# Mutating a minibinder against a PAAR domain-containing protein

The binder covers a patch of loops on a PAAR domain-containing protein from Pseudomonadota, a surface that mixes aromatic, aliphatic and charged side chains. All structures and binding effects here are computed, and none is measured.

Target sequence: MFGPDNKAAIRLGDSTTHGGTVISATTRYVLHGIGVAKAGDMTHCPRCKGDYAILPTPHAATEEGITLAFEGTATACGATLIASFTR

Starting binder, 73 residues: SLPNENSFRVKSEEQFRILKAKAEEIARELGIDPSKIRMEKVRRPNGRLEMYIVAGVDAEKAMEFFDRVDALQ

Here is the predicted structure of the unmutated complex.
């Protein structure tokens, strides 16, 4: 799944630019066996020492009004999500 | 665990039956071979039984299909 600017969808276990990890993925979408995350799903950040929510992605596809997460989406601690999923 | 292929969780068993009747039409509209679409039941670790519609096509086509399926619910 690719979102705005052809960015890949974010899944459980994906990384952040702070060395963090996506720790929840509550959408109904599964890509290659791994659940896709949305705004409000959580990351853990070792730099910022806590769990931080994924922020909405402008113009992104939604699940029941909540934007799915794509590469480049920000977290509440200021990290940026990095997708492991490729075409 | 979750299905190994691209999949989308259906809200209920009743919706699963409704979607089964329409899945072939949606697949044809998107250029997907209907034989690539199947349904799976998955028991989660918390004991919940979840139902998935599974698309044996690439992720881009699968997500288009799932978006159409979601619109029916």
């Amino acid at each position: 799944m690719f979102g705005p600017d052809n960015k890949a969808a974010i899944r459980l276990g994906d990384s952040t630019t702070h060395g963090g990890t996506v720790i929840s993925a509550t959408t109904r979408y599964v890509l290659h066996g791994i659940g896709v995350a949305k705004a409000g799903d959580m990351t853990h950040c070792p730099r910022c020492k806590g769990d931080y929510a994924i922020l909405p992605t402008p113009h992104a596809a939604t699940e029941e009004g909540i934007t799915l997460a794509f590469e480049g989406t920000a977290t509440a601690c200021g990290a940026t999500l990095i997708a492991s999923f490729t075409r | 665990s979750l299905p190994n292929e691209n999949s989308f969780r259906v809200k209920s068993e009743e919706q699963f039956r409704i979607l089964k009747a329409k899945a072939e039409e949606i697949a044809r509209e998107l250029g997907i071979d209907p034989s690539k679409i199947r349904m799976e039941k998955v028991r989660r670790p918390n004991g919940r039984l979840e139902m998935y519609i599974v698309a044996g096509v690439d992720a881009e086509k699968a997500m288009e299909f799932f978006d159409r399926v979601d619109a029916l619910q």

The binder's first strand and the loop before it run along target residues Arg28 to Gly33, while its second helix lies against target Tyr29, Leu31 and Phe85. Each design mutates the best binder so far, called the parent.

## Leucine in place of Phe8

Binder Phe8, on the first strand, rests against target Arg28 and Tyr29. With leucine here, predicted binding goes up. Leu8 keeps both neighbours, and the second helix gains contacts, from Glu60 to target Phe2 and from Asp70 to target Tyr29. The smaller side chain may let the helix settle closer. This design becomes the parent.

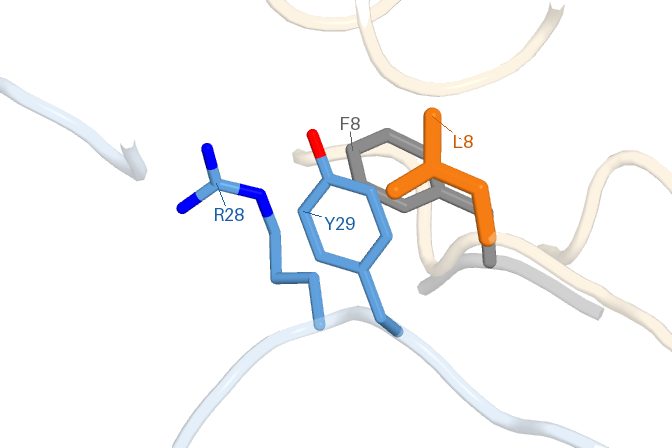
Leucine in place of Phe8 beside target Arg28 and Tyr29, with the old side chain gray, the new one orange and target residues blue. These views use one predicted model apiece and draw its polar contacts as dashes; some don't hold up in repeat predictions, and the text doesn't count them.

## Phenylalanine in place of Ser7, aspartate in place of Met63

Binder Ser7 shares a backbone hydrogen bond with target Val30, and Met63, on the second helix, nestles among target Phe2, Tyr29 and Leu31. The predicted outcome of the two mutations is a large loss of binding. No reliable bound structure emerges. Burying a charge among hydrophobic residues is a plausible cause, but the mutations are not tested separately.

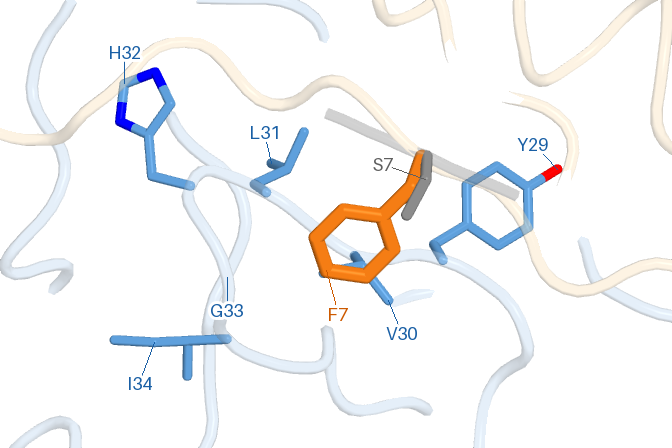
Phenylalanine in place of Ser7, overlaid on the parent's pose near target Tyr29 to Ile34.

## Tyrosine in place of Leu2

Leu2, in the binder's opening loop, leans on target Val30. Compared with the parent, the binder carrying tyrosine here shows a loss of predicted affinity. Tyr2 only grazes target Gly33, whose backbone hydrogen bond passes from binder Asn4 to Glu5. The larger ring may fit poorly against Val30 and shift the loop. Leu2 stays.

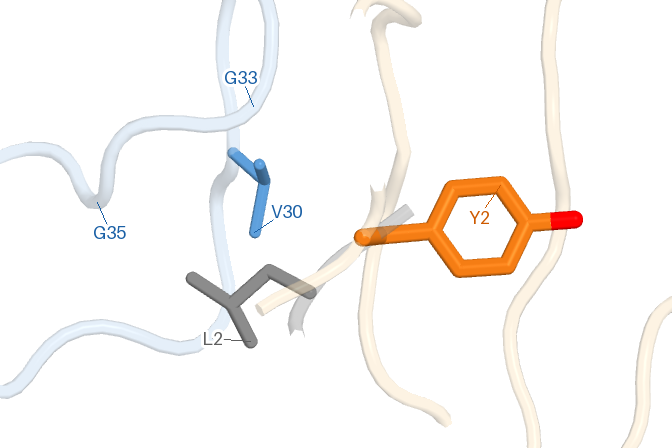
Tyrosine in place of Leu2, with target Val30, Gly33 and Gly35.

## Valine in place of Glu5

Glu5, in the same loop, makes only light contact with target Val30, His32 and Gly33. If valine takes its place, predicted binding goes down sharply. The binder cannot be placed with confidence, and such light contacts do not explain the loss. Valine, which branches close to the backbone, may disfavor the turn this loop takes.

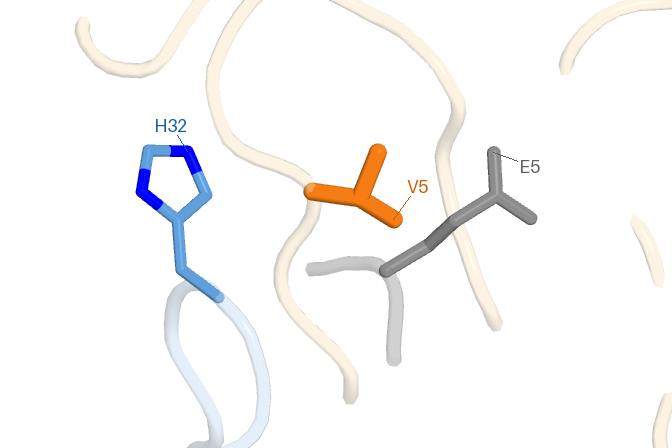
Valine in place of Glu5, overlaid on the parent's pose beside target His32.

## Tyrosine in place of Asn4, tryptophan in place of Glu60

Binder Asn4 forms a backbone hydrogen bond with target Gly33, and Glu60, on the second helix, touches target Met1 and Phe2. The computed outcome of this pair is a loss of binding.

Tyr4 keeps the Gly33 bond and adds backbone bonding and packing with target His32, while Trp60 lies against target Arg87 instead. Other contacts appear too, but binder Asn6 and Met63 both leave target Leu31, and Asn6 loses its bond to His32. Those losses may outweigh the gains, though neither mutation can be singled out.

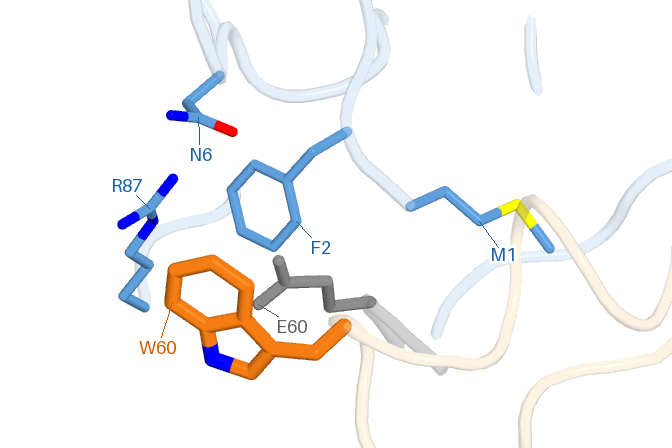
Tryptophan in place of Glu60, with target Met1, Phe2, Asn6 and Arg87.

## Glycine in place of Asp67

Binder Asp67, on the second helix, just brushes target Tyr29 and Ala61. Relative to the parent, the binder carrying glycine here shows a gain in predicted affinity. Gly67 only skims Tyr29. Binder Pro3 gains a backbone bond to target Gly33, while Glu60 leaves target Met1 and Met63 leaves target Phe2. Since glycine adds no packing, the benefit may come from removing a charge beside a largely nonpolar patch. This design is the new parent.

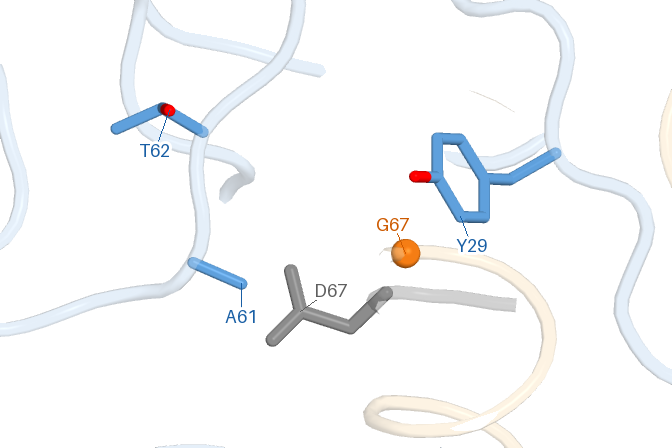
Glycine in place of Asp67, with target Tyr29, Ala61 and Thr62.

## Valine in place of Met63, tyrosine in place of Gly67

In this parent, Met63 contacts target Met1, Tyr29, Ala61, Leu68 and Phe70, and Gly67 sits at the edge of Tyr29. With both mutations, predicted binding falls steeply. Val63 reaches only target Met1 and Phe2, and Tyr67 lies against target Ala61 and Thr62, so neither covers Tyr29. Valine may be too short, tyrosine too bulky, or both.

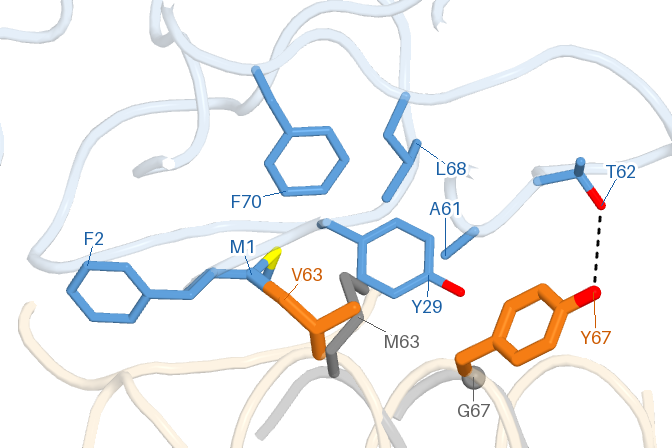
Valine in place of Met63 and tyrosine in place of Gly67, with target residues including Met1, Phe2, Tyr29, Ala61 and Thr62.

## Proline in place of Arg9

Binder Arg9, on the first strand, lies alongside target Arg28, and their backbones are hydrogen bonded. The predicted outcome of proline here is a large loss of binding. The model settles on no dependable pose. Proline lacks an amide hydrogen and restricts the backbone, so it probably disrupts the strand's pairing with the target.

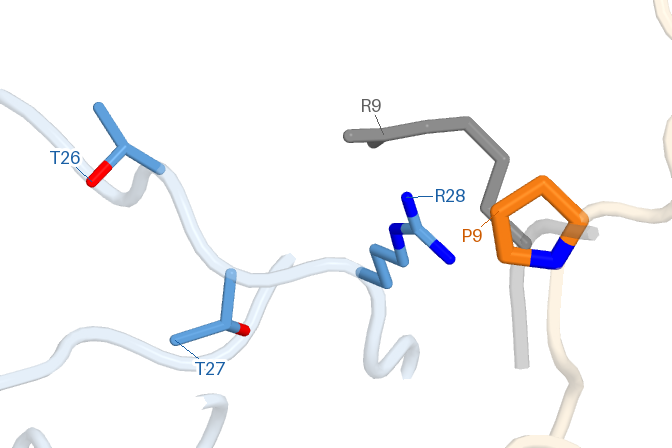
Proline in place of Arg9, with target Thr26, Thr27 and Arg28.

## Valine in place of Asn6

The parent's Asn6, on the first strand, lightly touches target Met1, Val30, Leu31 and His32. Against that parent, the binder carrying valine shows a large loss of predicted affinity. Its position on the target is uncertain. In the starting design Asn6 hydrogen bonds to the His32 backbone, which hints at a polar role valine cannot fill, although the parent's own contacts leave the loss unexplained.

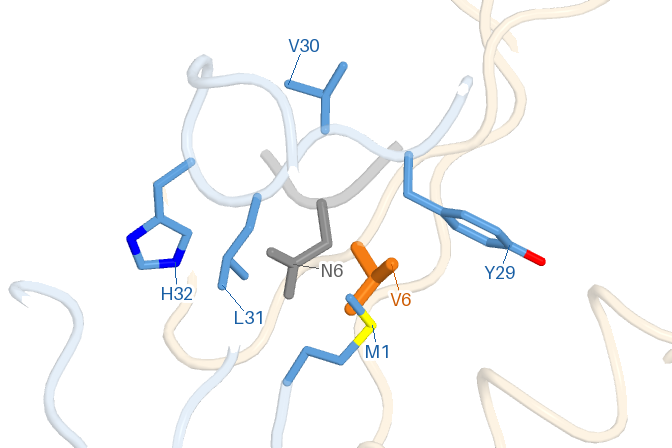
Valine in place of binder Asn6, with target Met1 and Tyr29 to His32.

## Aspartate in place of Ser7

Binder Ser7 meets target Val30 through a backbone hydrogen bond. If it becomes aspartate, predicted binding drops a long way. There is no trustworthy complex to inspect. Aspartate is a poor strand former and would put a charge on a short side chain next to hydrophobic Val30, and either could disturb the pairing.

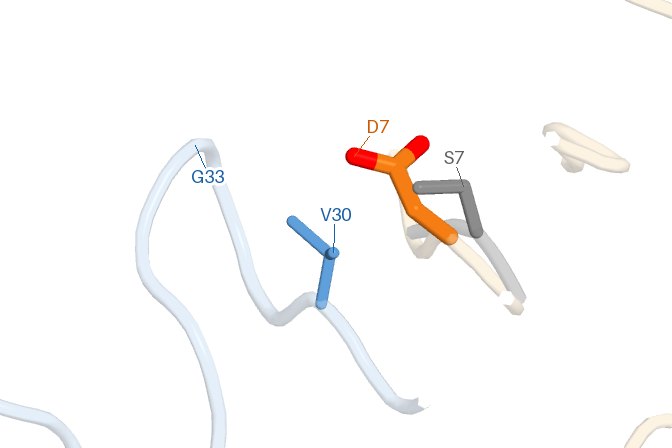
Aspartate in place of Ser7, overlaid on the parent's pose with target Val30 and Gly33.

## Lysine in place of Ser7, leucine in place of Gly67

The parent still has Ser7, bonded to the backbone of target Val30, and Gly67, in faint contact with target Tyr29. The computed outcome of these mutations is a gain in binding.

Lys7 keeps the backbone bond and also lies against Val30, while Leu67 meets target Tyr29 and Ala61. Binder Glu60 and Met63 regain target Met1 and Phe2, respectively, and Glu5 takes over the Gly33 bond from Pro3. Binder Leu2 leaves Val30, and Glu60 loses a salt bridge to target Arg87. Both new side chains lay hydrocarbon on nonpolar surface, a likely source of the gain, but their separate shares are unknown. Both are carried forward.

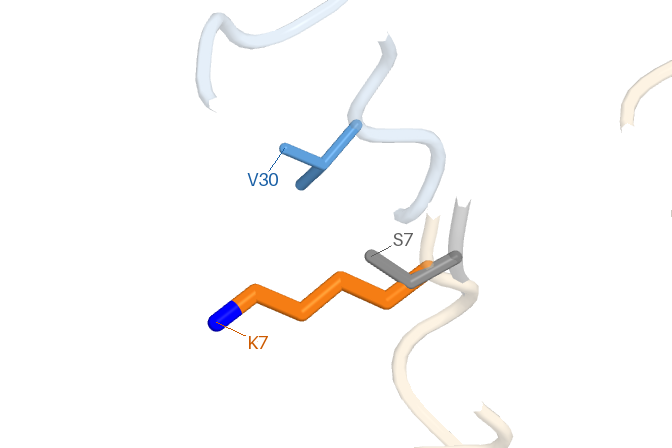
Lysine in place of Ser7, beside target Val30.

## Leucine in place of Asn4, asparagine in place of Asp70

Binder Asn4 now only grazes target His32 and Gly33. Asp70, on the second helix, forms a salt bridge with target Arg28, touches and hydrogen bonds to Tyr29, and sits near the like charge of target Glu63. Compared with the parent, the binder carrying both mutations shows a loss of predicted affinity.

Leu4 rests on His32. Asn70 keeps the Tyr29 contacts and hydrogen bonds to Glu63, but the salt bridge is gone, and binder Arg9 now has its positive charge near Arg28. Losing that charge pair is a likely cost, though Leu4 may contribute.

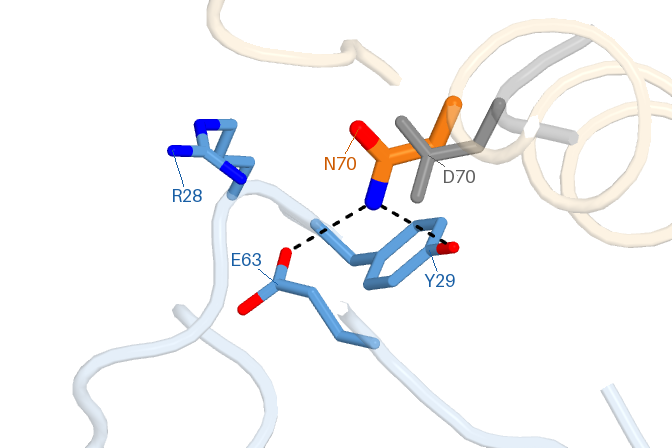
Asparagine in place of Asp70, with target Arg28, Tyr29 and Glu63.

## Glutamate in place of Arg9

Binder Arg9 holds target Arg28 through backbone hydrogen bonding and packing. If glutamate reverses its charge, predicted binding stays about level. Glu9 makes the same contacts and adds no salt bridge. Together with the proline result, this suggests that the backbone matters more here than the charge. The parent keeps Arg9.

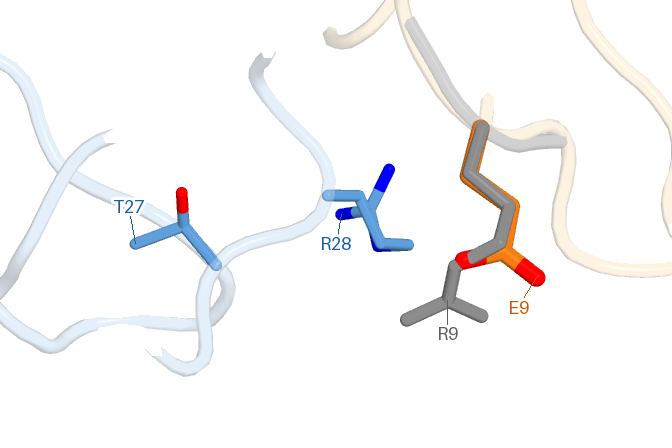
Glutamate in place of Arg9, with target Thr27 and Arg28.

## Histidine in place of Lys7

Binder Lys7 lies against target Val30 and bonds to its backbone. The predicted outcome of histidine here is no real change in binding. His7 preserves both interactions, so its ring appears to cover Val30 about as well as the lysine chain does. Lys7 is retained.

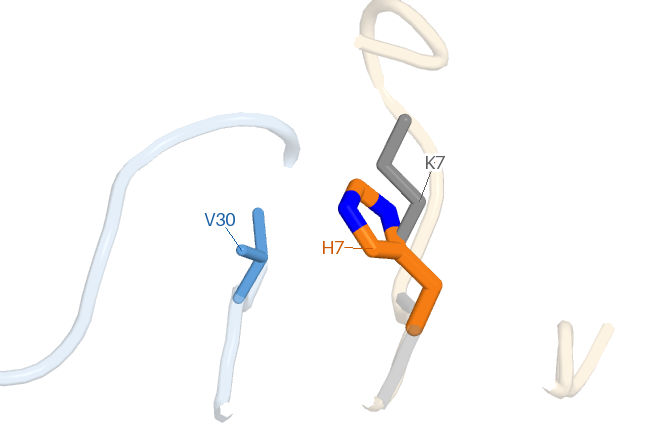
Histidine in place of Lys7, beside target Val30.

## Leucine in place of Pro34

Pro34 sits in a binder loop with no lasting contact to the target. Next to the parent, the binder carrying leucine here shows essentially unchanged predicted affinity. Leu34 does not engage the target either, which probably explains the indifference. The mutation is not kept.

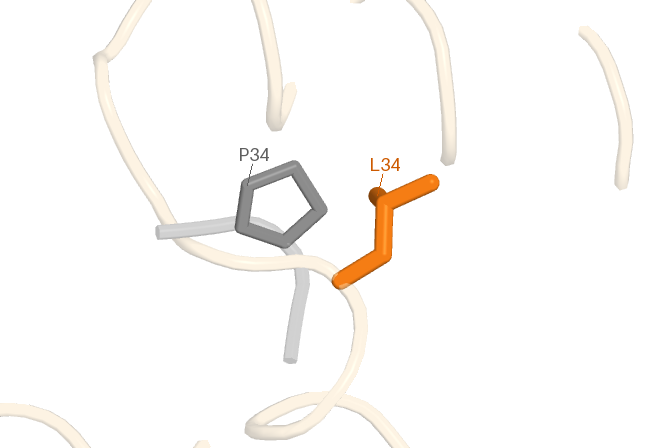
Leucine in place of Pro34, with no target residue near enough to draw.

## Arginine in place of Glu60

Binder Glu60 rests against target Met1 and Phe2. With arginine here, predicted binding stays roughly where it is. Arg60 keeps Phe2, gives up Met1 and hydrogen bonds to target Asn6, an exchange that may about balance. Glu60 stays.

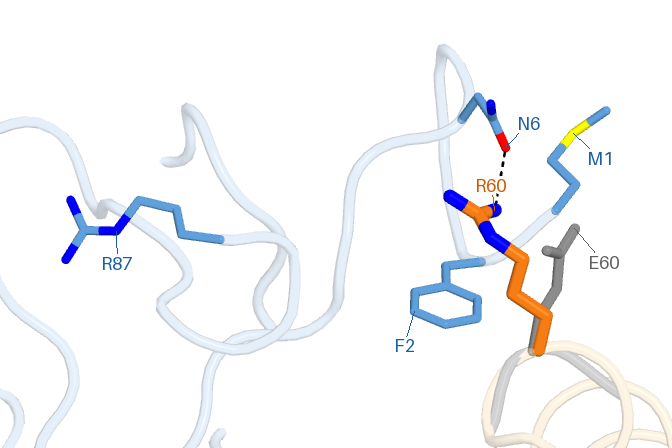
Arginine in place of Glu60, with target Met1, Phe2, Asn6 and Arg87.

## Isoleucine in place of Leu8

Binder Leu8 sits against target Arg28 and Tyr29. The computed outcome of isoleucine here is no appreciable change in binding. Ile8 touches the same residues, suggesting that an aliphatic side chain of this size serves with either branching pattern. The parent is unchanged.

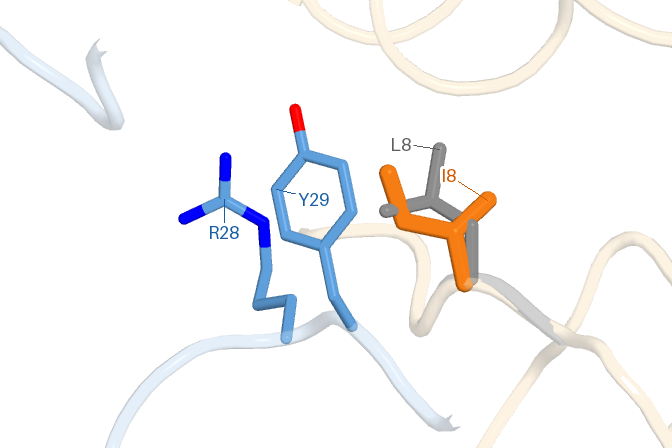
Isoleucine in place of Leu8, with target Arg28 and Tyr29.

## The resulting binder and what the target asks of it

The best design overall carries lysine in place of Ser7, leucine in place of Phe8 and leucine in place of Asp67, the last reached by way of glycine. Its predicted binding is far better than that of the starting design, and its interface is modelled with confidence.

Final sequence: SLPNENKLRVKSEEQFRILKAKAEEIARELGIDPSKIRMEKVRRPNGRLEMYIVAGVDAEKAMEFFLRVDALQ

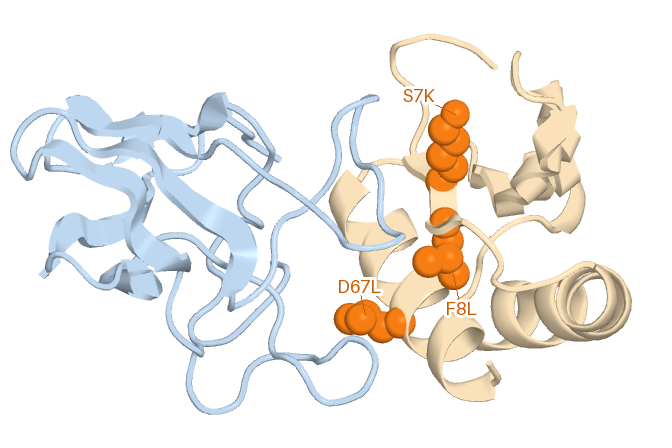
The whole final complex, with the target pale blue, the binder pale orange and the side chains that differ from the start as orange spheres.

The predictions favor a binder whose backbone, from positions 5 to 9, hydrogen bonds along target Arg28 to Gly33. They prefer glutamate at binder position 5 and asparagine at 6 over valine. Lysine or histidine at 7 covers target Val30, and leucine or isoleucine at 8 suits Arg28 and Tyr29. Position 9 accepts either charge.

On the second helix, they favor hydrophobic side chains around target Tyr29, supplied by Met63, Phe66 and Leu67, with Asp70 as an acidic partner for target Arg28. Support for Met63, Leu67 and Asp70 comes from paired mutations, so it is less direct. Phe66 is never varied, nor are binder Lys11 and Ala59, which meet target Glu64 and Phe85, respectively. Binder position 60 tolerates arginine, and position 34 tolerates leucine.

The predictions argue against proline at binder position 9, aspartate at 7 or 67, valine at 5 or 6, and tyrosine at 2. More tentatively, they also disfavor a short or acidic side chain at 63 and the removal of the charge at 70.